User: What surface does this minibinder cover on its target, a J domain-containing protein from Phycisphaerae?

Target: MTGDPFAVLGLSPGFDLDRQAIERAYLRKAAALHPDAAGEASSEQAADLNRARAALADSERRAEALLRRLGGPEKERDKSLPTGFLMEIMEVREQVEAALAEADEPGRAHWRAWALDQRSEYERRISELFRAGPPPLTEIRKTLNAWRYVERLLEQLDPEYDPAKRDFE

Starting binder: MEEPLEEFLEELEELFEDFELFQEQSAEELAEALRRTSDPEAREALVIRFFQQLDRFGELMLRRMRYKLREFEEELEEAEEAQ

Structure prediction before any mutation:
């Protein structure tokens, strides 16, 4: 579908990207699009730029894009997880859902803090893996698969999250 | 009605996928452990532990399904009251 978001924004491929660098690259490319150009072609280019910025702004999506660029295993073909992860995450999920069902705010806050800490650890680990020479693509895939489970918990724990409603800006 | 039901069915499919992954990983770990173990009593303990872990995972699936079913019922009630 969409191509390589690093190439679309003219950025060197890498996980450790500054959000300001992504935004600056976007603005530079967007400024090169003239509003008086043929509307359809210019509109598609603007959409491509927006998709690339969105893909790189989120660290999980950025890691997926980088893994794909490096020819790593696809999410649909390799669902492997670290040893013991499934049992552990299912136990956490049960406790999260019990806290939500009982309106246990201290429990919800505890698990939200835990999940945010886990996200930080996944970001650090993914950064380390991508900086290895060469990056271990299979291990990165496994790590991203596990990270996705933590992100699902955060979506559930976020009090402002509503899957039926999306923010429109 | 269709949207809450579809969400519930998607959750059910996800649970089956998680169980499949757990079973496959556990079976691979069991096979590896059996290759390294020659004592018949130790082998039996490994097999028993494998099935105990499957039972525990199934228990967690059931608890999660009960939670998701409650969520589905609440969505139906909210939709009816909004009319």
């Amino acid at each position: 579908m969409t191509g390589d978001p690093f190439a679309v924004l003219g950025l060197s491929p890498g996980f450790d990207l500054d959000r300001q660098a992504i935004e600056r690259a976007y603005l530079r490319k967007a400024a090169a699009l003239h509003p008086d150009a043929a509307g359809e072609a210019s509109s598609e280019q603007a959409a491509d730029l927006n998709r690339a910025r969105a893909a790189l702004a989120d660290s999980e999506r950025r890691a997926e894009a980088l893994l794909r660029r490096l020819g790593g295993p696809e999410k649909e073909r390799d669902k492997s997880l670290p040893t013991g992860f499934l049992m552990e995450i299912m136990e956490v999920r049960e406790q999260v859902e019990a806290a939500l069902a009982e309106a246990d705010e201290p429990g919800r806050a505890h698990w939200r803090a835990w999940a945010l800490d886990q996200r930080s650890e996944y970001e650090r680990r993914i950064s380390e893996l991508f900086r290895a020479g060469p990056p271990p693509l299979t291990e990165i895939r496994k790590t991203l698969n596990a990270w996705r489970y933590v992100e699902r918990l955060l979506e559930q724990l976020d009090p402002e999250y509503d899957p039926a409603k999306r923010d429109f800006e | 009605m269709e949207e809450p039901l579809e969400e519930f069915l998607e959750e059910l499919e996800e649970l089956f996928e998680d169980f499949e992954l757990f079973q496959e990983q556990s079976a691979e770990e069991l096979a590896e452990a059996l290759r390294r173990t020659s004592d018949p009593e130790a082998r039996e303990a490994l097999v028993i532990r494998f099935f105990q872990q499957l039972d525990r995972f199934g228990e967690l699936m059931l608890r999660r399904m009960r939670y998701k079913l409650r969520e589905f019922e609440e969505e139906l009630e909210e939709a009816e009251e909004a009319q």

Advisor: It mainly covers a helical stretch running from hydrophobic L86, M87 and M90 through charged E91, R93, E94 and E97 to A101. It also reaches the target's Y149 and R152, and a loop carrying K79 and L81. The binder's first helix lies toward that loop, and its second follows the helical stretch. All structures and changes in binding here come from computation, not measurement.

User: What does the binder mutation R56Q do?

Advisor: R56, on the second helix, rests against target M87 and forms a salt bridge with E91. The calculation disfavors the mutation. Glutamine still meets M87, but its neutral amide cannot keep the salt bridge, which is the likely cost.

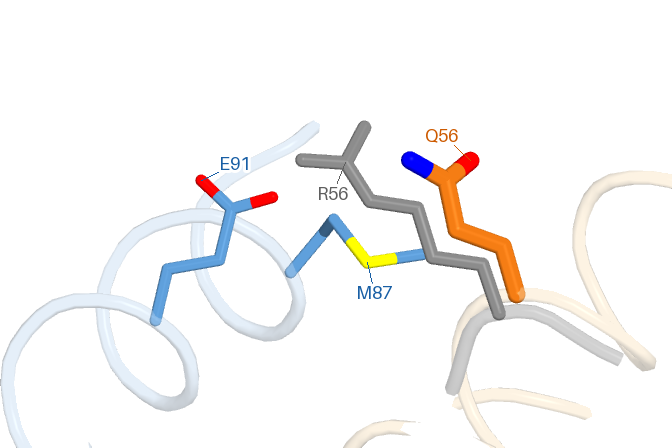
R56Q beside target M87 and E91, with the old side chain gray, the new one orange and target residues blue. Each close-up shows one of several predicted models, with close polar atoms joined by dashes; the text counts only contacts that most of the models share.

User: What about Y67N with R70K?

Advisor: Farther along that helix, Y67 lies against target E97 and A101, while R70 grazes A101. The pair is disfavored. Neither replacement keeps a stable contact. Losing the broad aromatic ring probably matters more, though this trial does not separate the mutations.

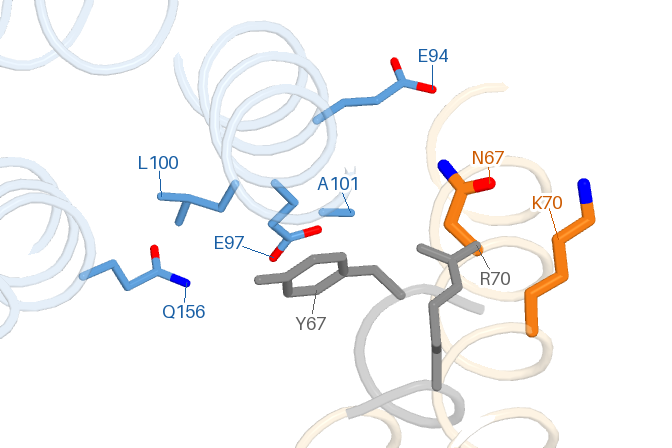
Y67N and R70K with target E94, E97, L100, A101 and Q156.

User: And E29R with Q53N?

Advisor: E29, on the first helix, just reaches target T83, and Q53, on the second, brushes M87. The calculation is indifferent, so the starting sequence remains the working design. R29 settles against T83 and N53 stays marginal, suggesting that these peripheral changes add little.

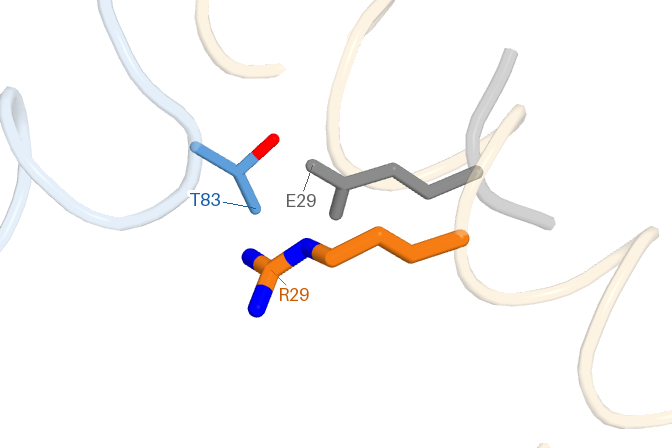
E29R beside target T83.

User: How do D18T and F22H fare together?

Advisor: Both sit on the first helix. D18 contacts target L86 and Y149, hydrogen bonding to the tyrosine, and F22 covers L86 and M87. This variant is disfavored. T18 reaches L86 and M90 but loses the hydrogen bond, while the more polar H22 only skims L86. Either loss could be responsible.

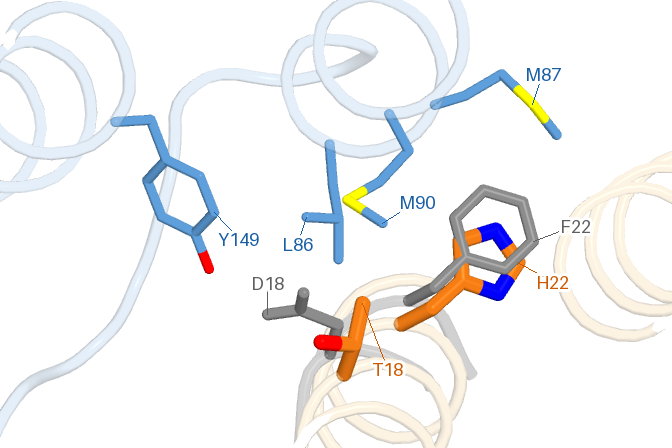
D18T and F22H with target L86, M87, M90 and Y149.

User: What happens with D18G and R70A?

Advisor: D18 again starts against target L86 and bonded to Y149, with R70 at the fringe of A101. The calculation strongly disfavors the combination. G18 hardly reaches L86, and A70 makes no lasting contact. Glycine removes the hydrogen bond and tends to destabilize helices, which may explain the larger penalty, although R70A could contribute.

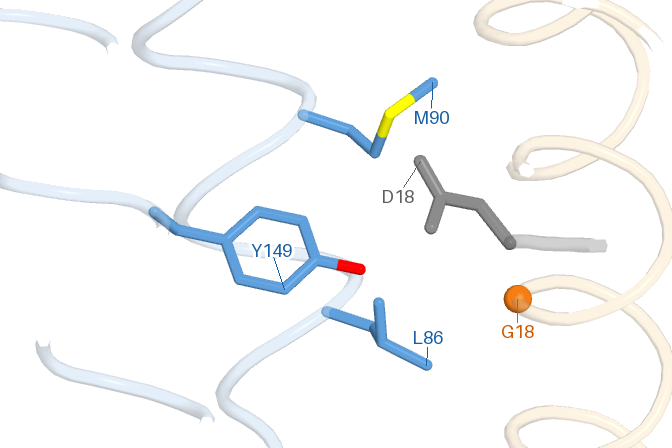
D18G with target L86, M90 and Y149.

User: What about R64W?

Advisor: R64, on the second helix, lies against target R93 and E97, pairing with the glutamate but bringing its positive charge close to the arginine. The mutation is favored by the calculation and enters the working design. W64 keeps both neighbors and adds M90, while binder D18 gains a salt bridge to R93. Covering the methionine and relieving repulsion plausibly outweigh the lost bridge to E97.

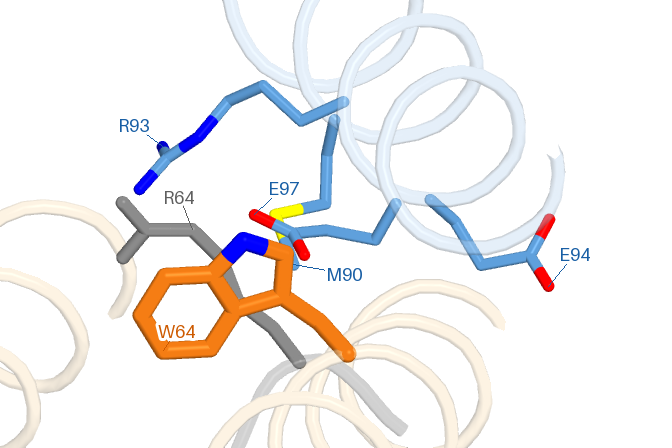
R64W with target M90, R93, E94 and E97.

User: Does Q53V change anything?

Advisor: Q53 has only a glancing contact with target M87. The result is about level, and the mutation is not kept. Valine touches M87 just as lightly, so its hydrophobic surface probably finds little to bury.

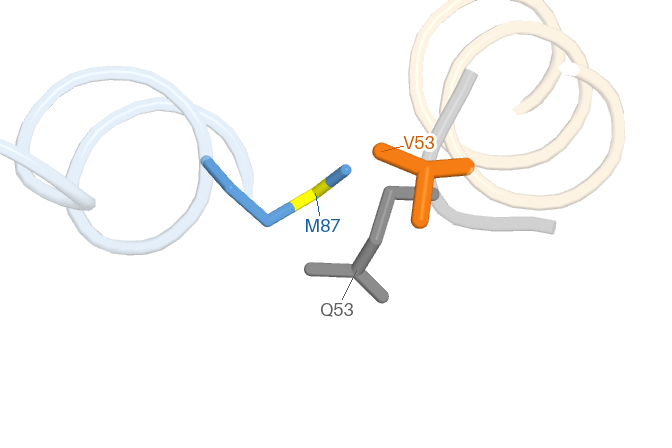
Q53V beside target M87.

User: And E14L with L21A?

Advisor: On the working design's first helix, E14 now only brushes target R152, and L21 leans on K79. The calculation disfavors this pair. L14 remains marginal, and A21 leaves K79 and scarcely reaches L86. The shorter side chain may support the loop less well, but binder R56 also loses its bridge to E91 and W64 its contact with M90, so the cause is uncertain.

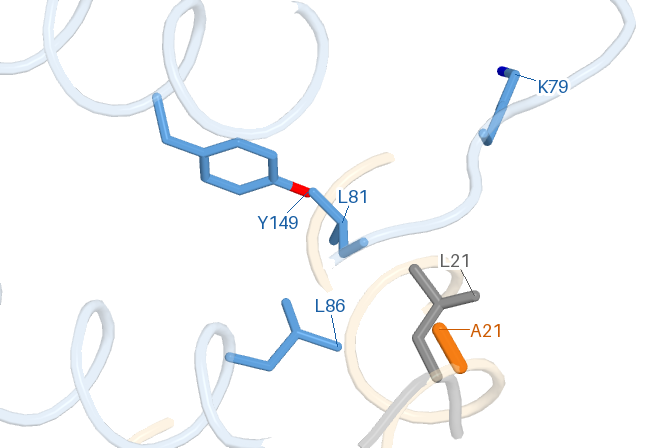
L21A with target K79, L81, L86 and Y149.

User: What comes of F22Q with Y67E?

Advisor: F22 covers target L86 and M87, and Y67 now spans E97, A98 and A101. This trial is heavily disfavored. The binder cannot be placed reliably, so there are no new contacts to describe. Plausibly, glutamine covers the hydrophobic patch poorly and glutamate is repelled by the acidic stretch.

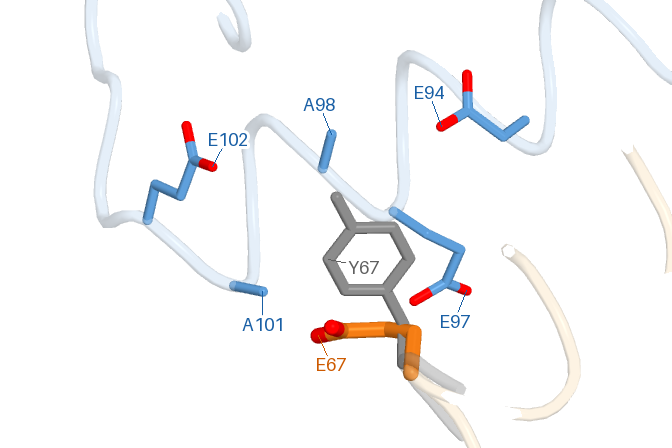
Y67E, laid onto the earlier design's pose, with target E94, E97, A98, A101 and E102.

User: How about R56K with W64R?

Advisor: R56 touches target M87 and pairs with E91, while W64 lies over M90, R93 and E97. Together the mutations are disfavored. K56 preserves both of its predecessor's interactions. R64 recovers the E97 bridge but leaves M90 and again puts like charge near R93, making it the likelier cause.

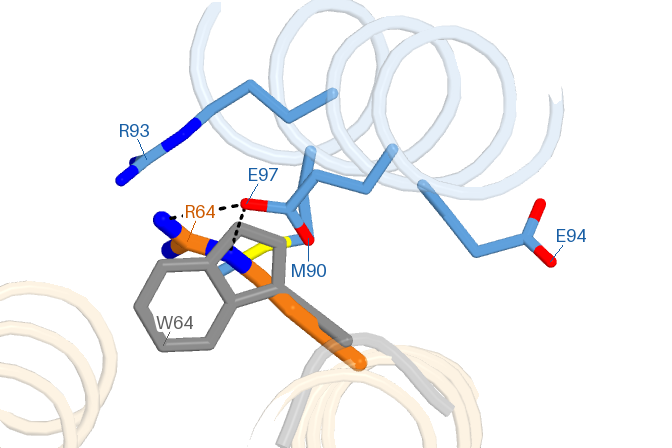
W64R with target M90, R93, E94 and E97.

User: And R56K with Y67W?

Advisor: R56 holds target M87 and E91 as before, and Y67 meets E97, A98 and A101. The calculation favors this pair, and both join W64 in the working design. K56 keeps the same partners. W67 retains the tyrosine's contacts, extends to E94 and E102, and hydrogen bonds to E94. The larger ring with its NH donor probably supplies the gain, though this trial does not isolate it.

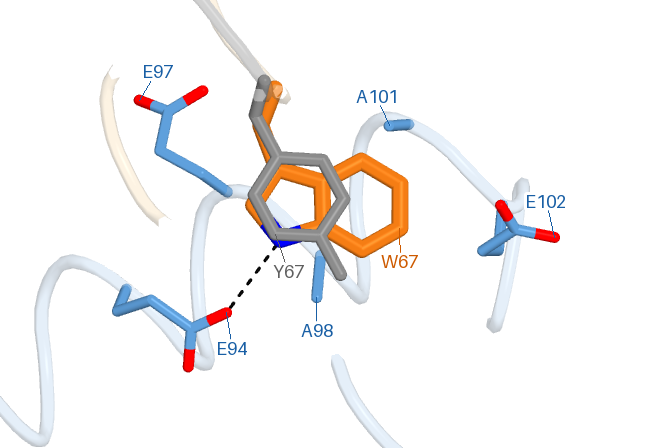
Y67W with target E94, E97, A98, A101 and E102.

User: What does Q53G with W64R do?

Advisor: Q53 now rests against target M87, and W64 covers M90, R93 and E97. The variant is strongly disfavored. G53 keeps only a trace of the M87 contact, and R64 sits against like-charged R93 with no compensating bridge to E97. Reduced packing, repulsion and a more flexible helix may all contribute.

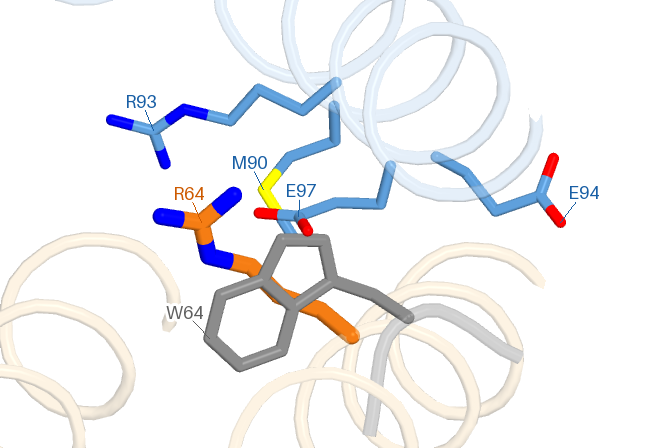
W64R among target M90, R93, E94 and E97.

User: What about W67F alone?

Advisor: W67 hydrogen bonds to target E94 and stretches across E97, A98, A101 and E102. Phenylalanine is disfavored by the calculation. It keeps most of that surface but loses E102 and the hydrogen bond, and a salt bridge from binder R70 to E102 also goes. Tryptophan's reach and donor group thus seem to matter beyond its being aromatic.

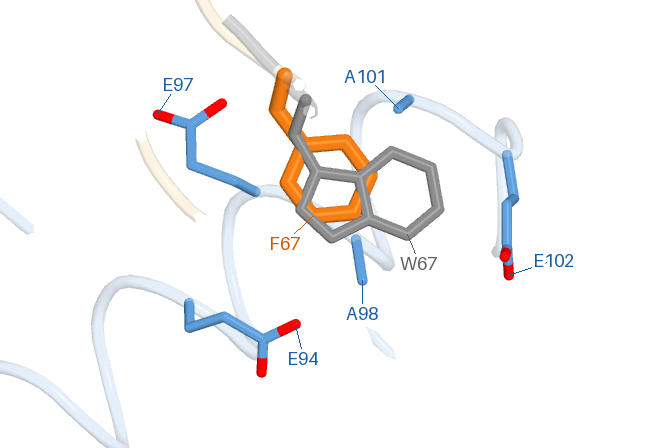
W67F with target E94, E97, A98, A101 and E102.

User: And W64R alone?

Advisor: W64 starts on target M90, R93 and E97. The calculation disfavors the reversal. R64 bridges to E97 but gives up M90 and brings its charge beside R93, while binder W67 loses packing against E94 and E102. W64 may therefore also help seat its neighbor. The penalty is smaller than with Q53G included, implying that the glycine has its own cost.

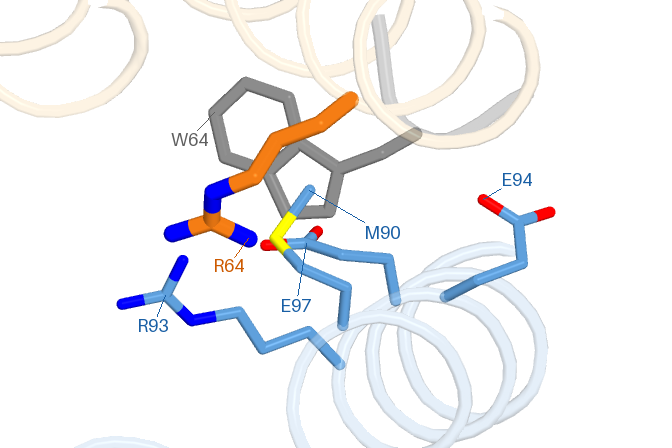
W64R beside target M90, R93, E94 and E97.

User: What if F22Y accompanies W64R?

Advisor: F22 sits on target L86 and M87, and W64 on M90, R93 and E97. This combination is strongly disfavored, more so than W64R alone. Y22 keeps both partners, and R64 touches M90 and bridges to E97, still close to R93. The contacts do not explain the extra penalty, though a hydroxyl may be costly to bury near that hydrophobic patch.

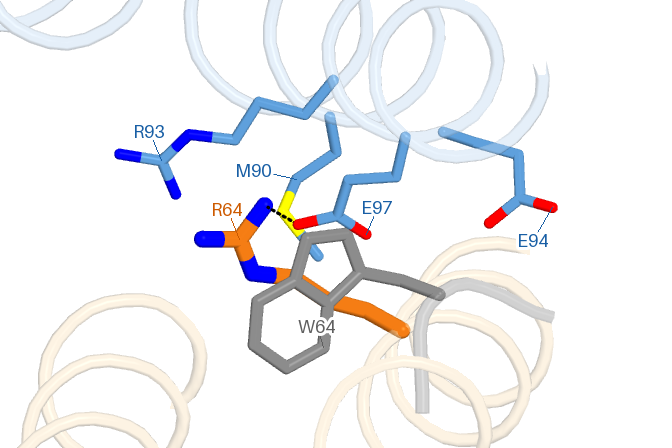
W64R with nearby target M90, R93, E94 and E97.

User: How does Q25M fare?

Advisor: Q25, on the first helix, hydrogen bonds to the backbone of target L81. The calculation disfavors the mutation by a wide margin and yields no dependable pose. Methionine is similar in size but lacks the amide, suggesting that this bond helps fix the binder against the loop.

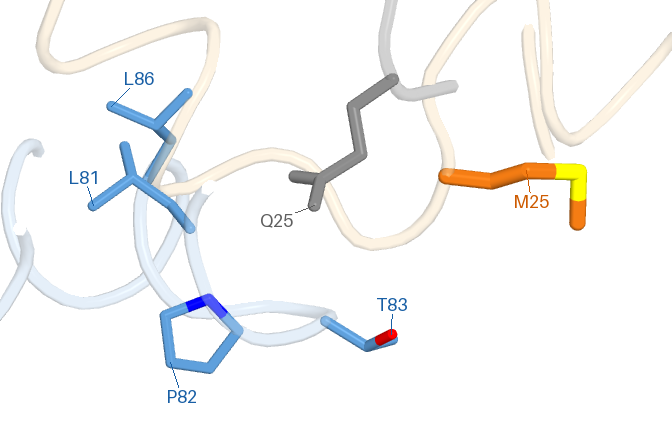
Q25M, laid onto the earlier design's pose, with target L81, P82, T83 and L86.

User: What about W64R and W67F together?

Advisor: The two tryptophans cover the target helix from M90 to E102, with W67 bonded to E94. Replacing both is heavily disfavored. R64 bridges to E97 but leaves M90 and faces R93, while F67 keeps only E97 and A101. Each mutation is disfavored alone, and their costs appear to accumulate.

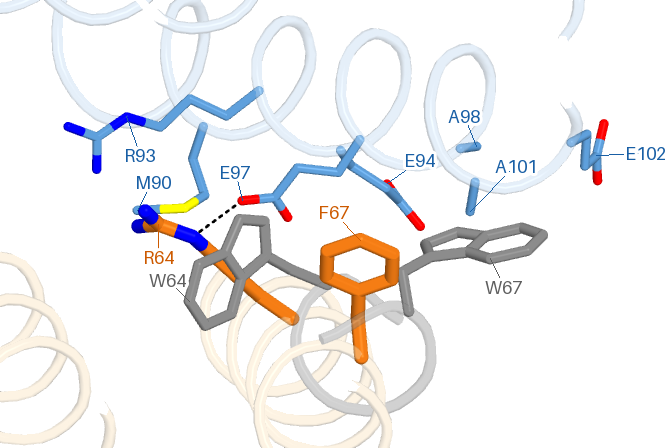
W64R and W67F with target M90, R93, E94, E97, A98, A101 and E102.

User: And E74K?

Advisor: E74, on the second helix, has no persistent contact with the target. The calculation shows no clear preference, so the working design stands. K74 finds no partner either, and is probably too far from the interface for the charge reversal to matter.

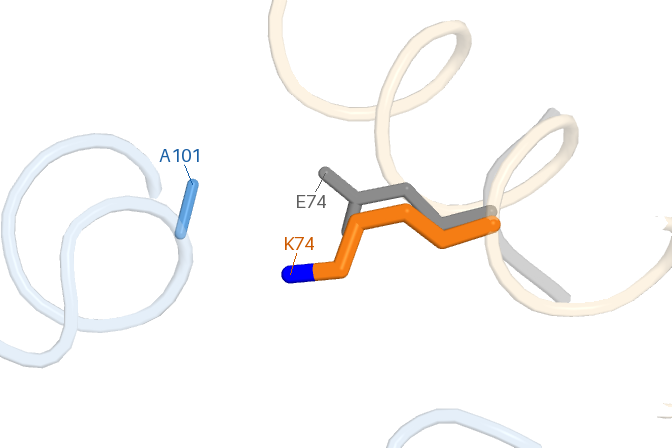
E74K with target A101.

User: Which design comes out best overall?

Advisor: The one carrying R56K, R64W and Y67W, which has a confidently modelled interface and is predicted to bind better than the start.

Final binder: MEEPLEEFLEELEELFEDFELFQEQSAEELAEALRRTSDPEAREALVIRFFQQLDKFGELMLRWMRWKLREFEEELEEAEEAQ

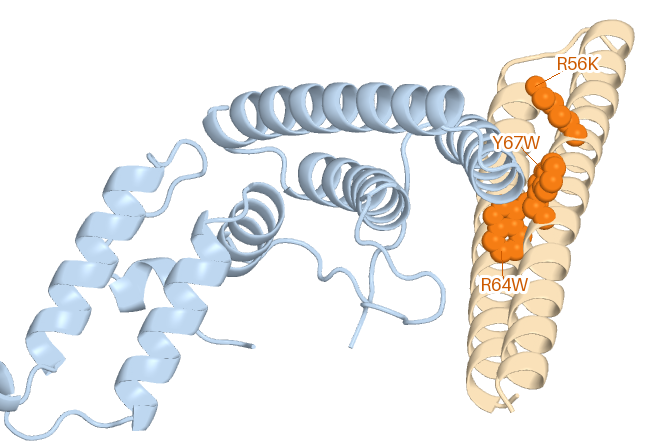
The whole final complex, with the target pale blue, the binder pale orange and the changed side chains K56, W64 and W67 as orange spheres.

User: What does this target want from a binder?

Advisor: On the second helix, the predictions favor tryptophan at binder position 64, over target M90 and R93, and at 67, where it spans E94 to E102 and donates a hydrogen bond. Even this charged surface offers packing for large rings, on its alanines and the carbon stems of its long side chains. Position 56 does well with lysine or arginine facing target E91. Binder F57 and L60 cover the target's methionines, though neither is varied.

On the first helix, the predictions favor Q25 for its bond to the backbone of target L81. Combined mutations also point to keeping F22 on target L86 and M87, D18 bonded to Y149, and perhaps L21 against the loop.

They argue against arginine at 64 beside target R93, smaller side chains at 67 and, less directly, more polar residues at 22 or glycine at 18 and 53. The charge reversals tried at peripheral positions 29 and 74 bring no evident predicted gain.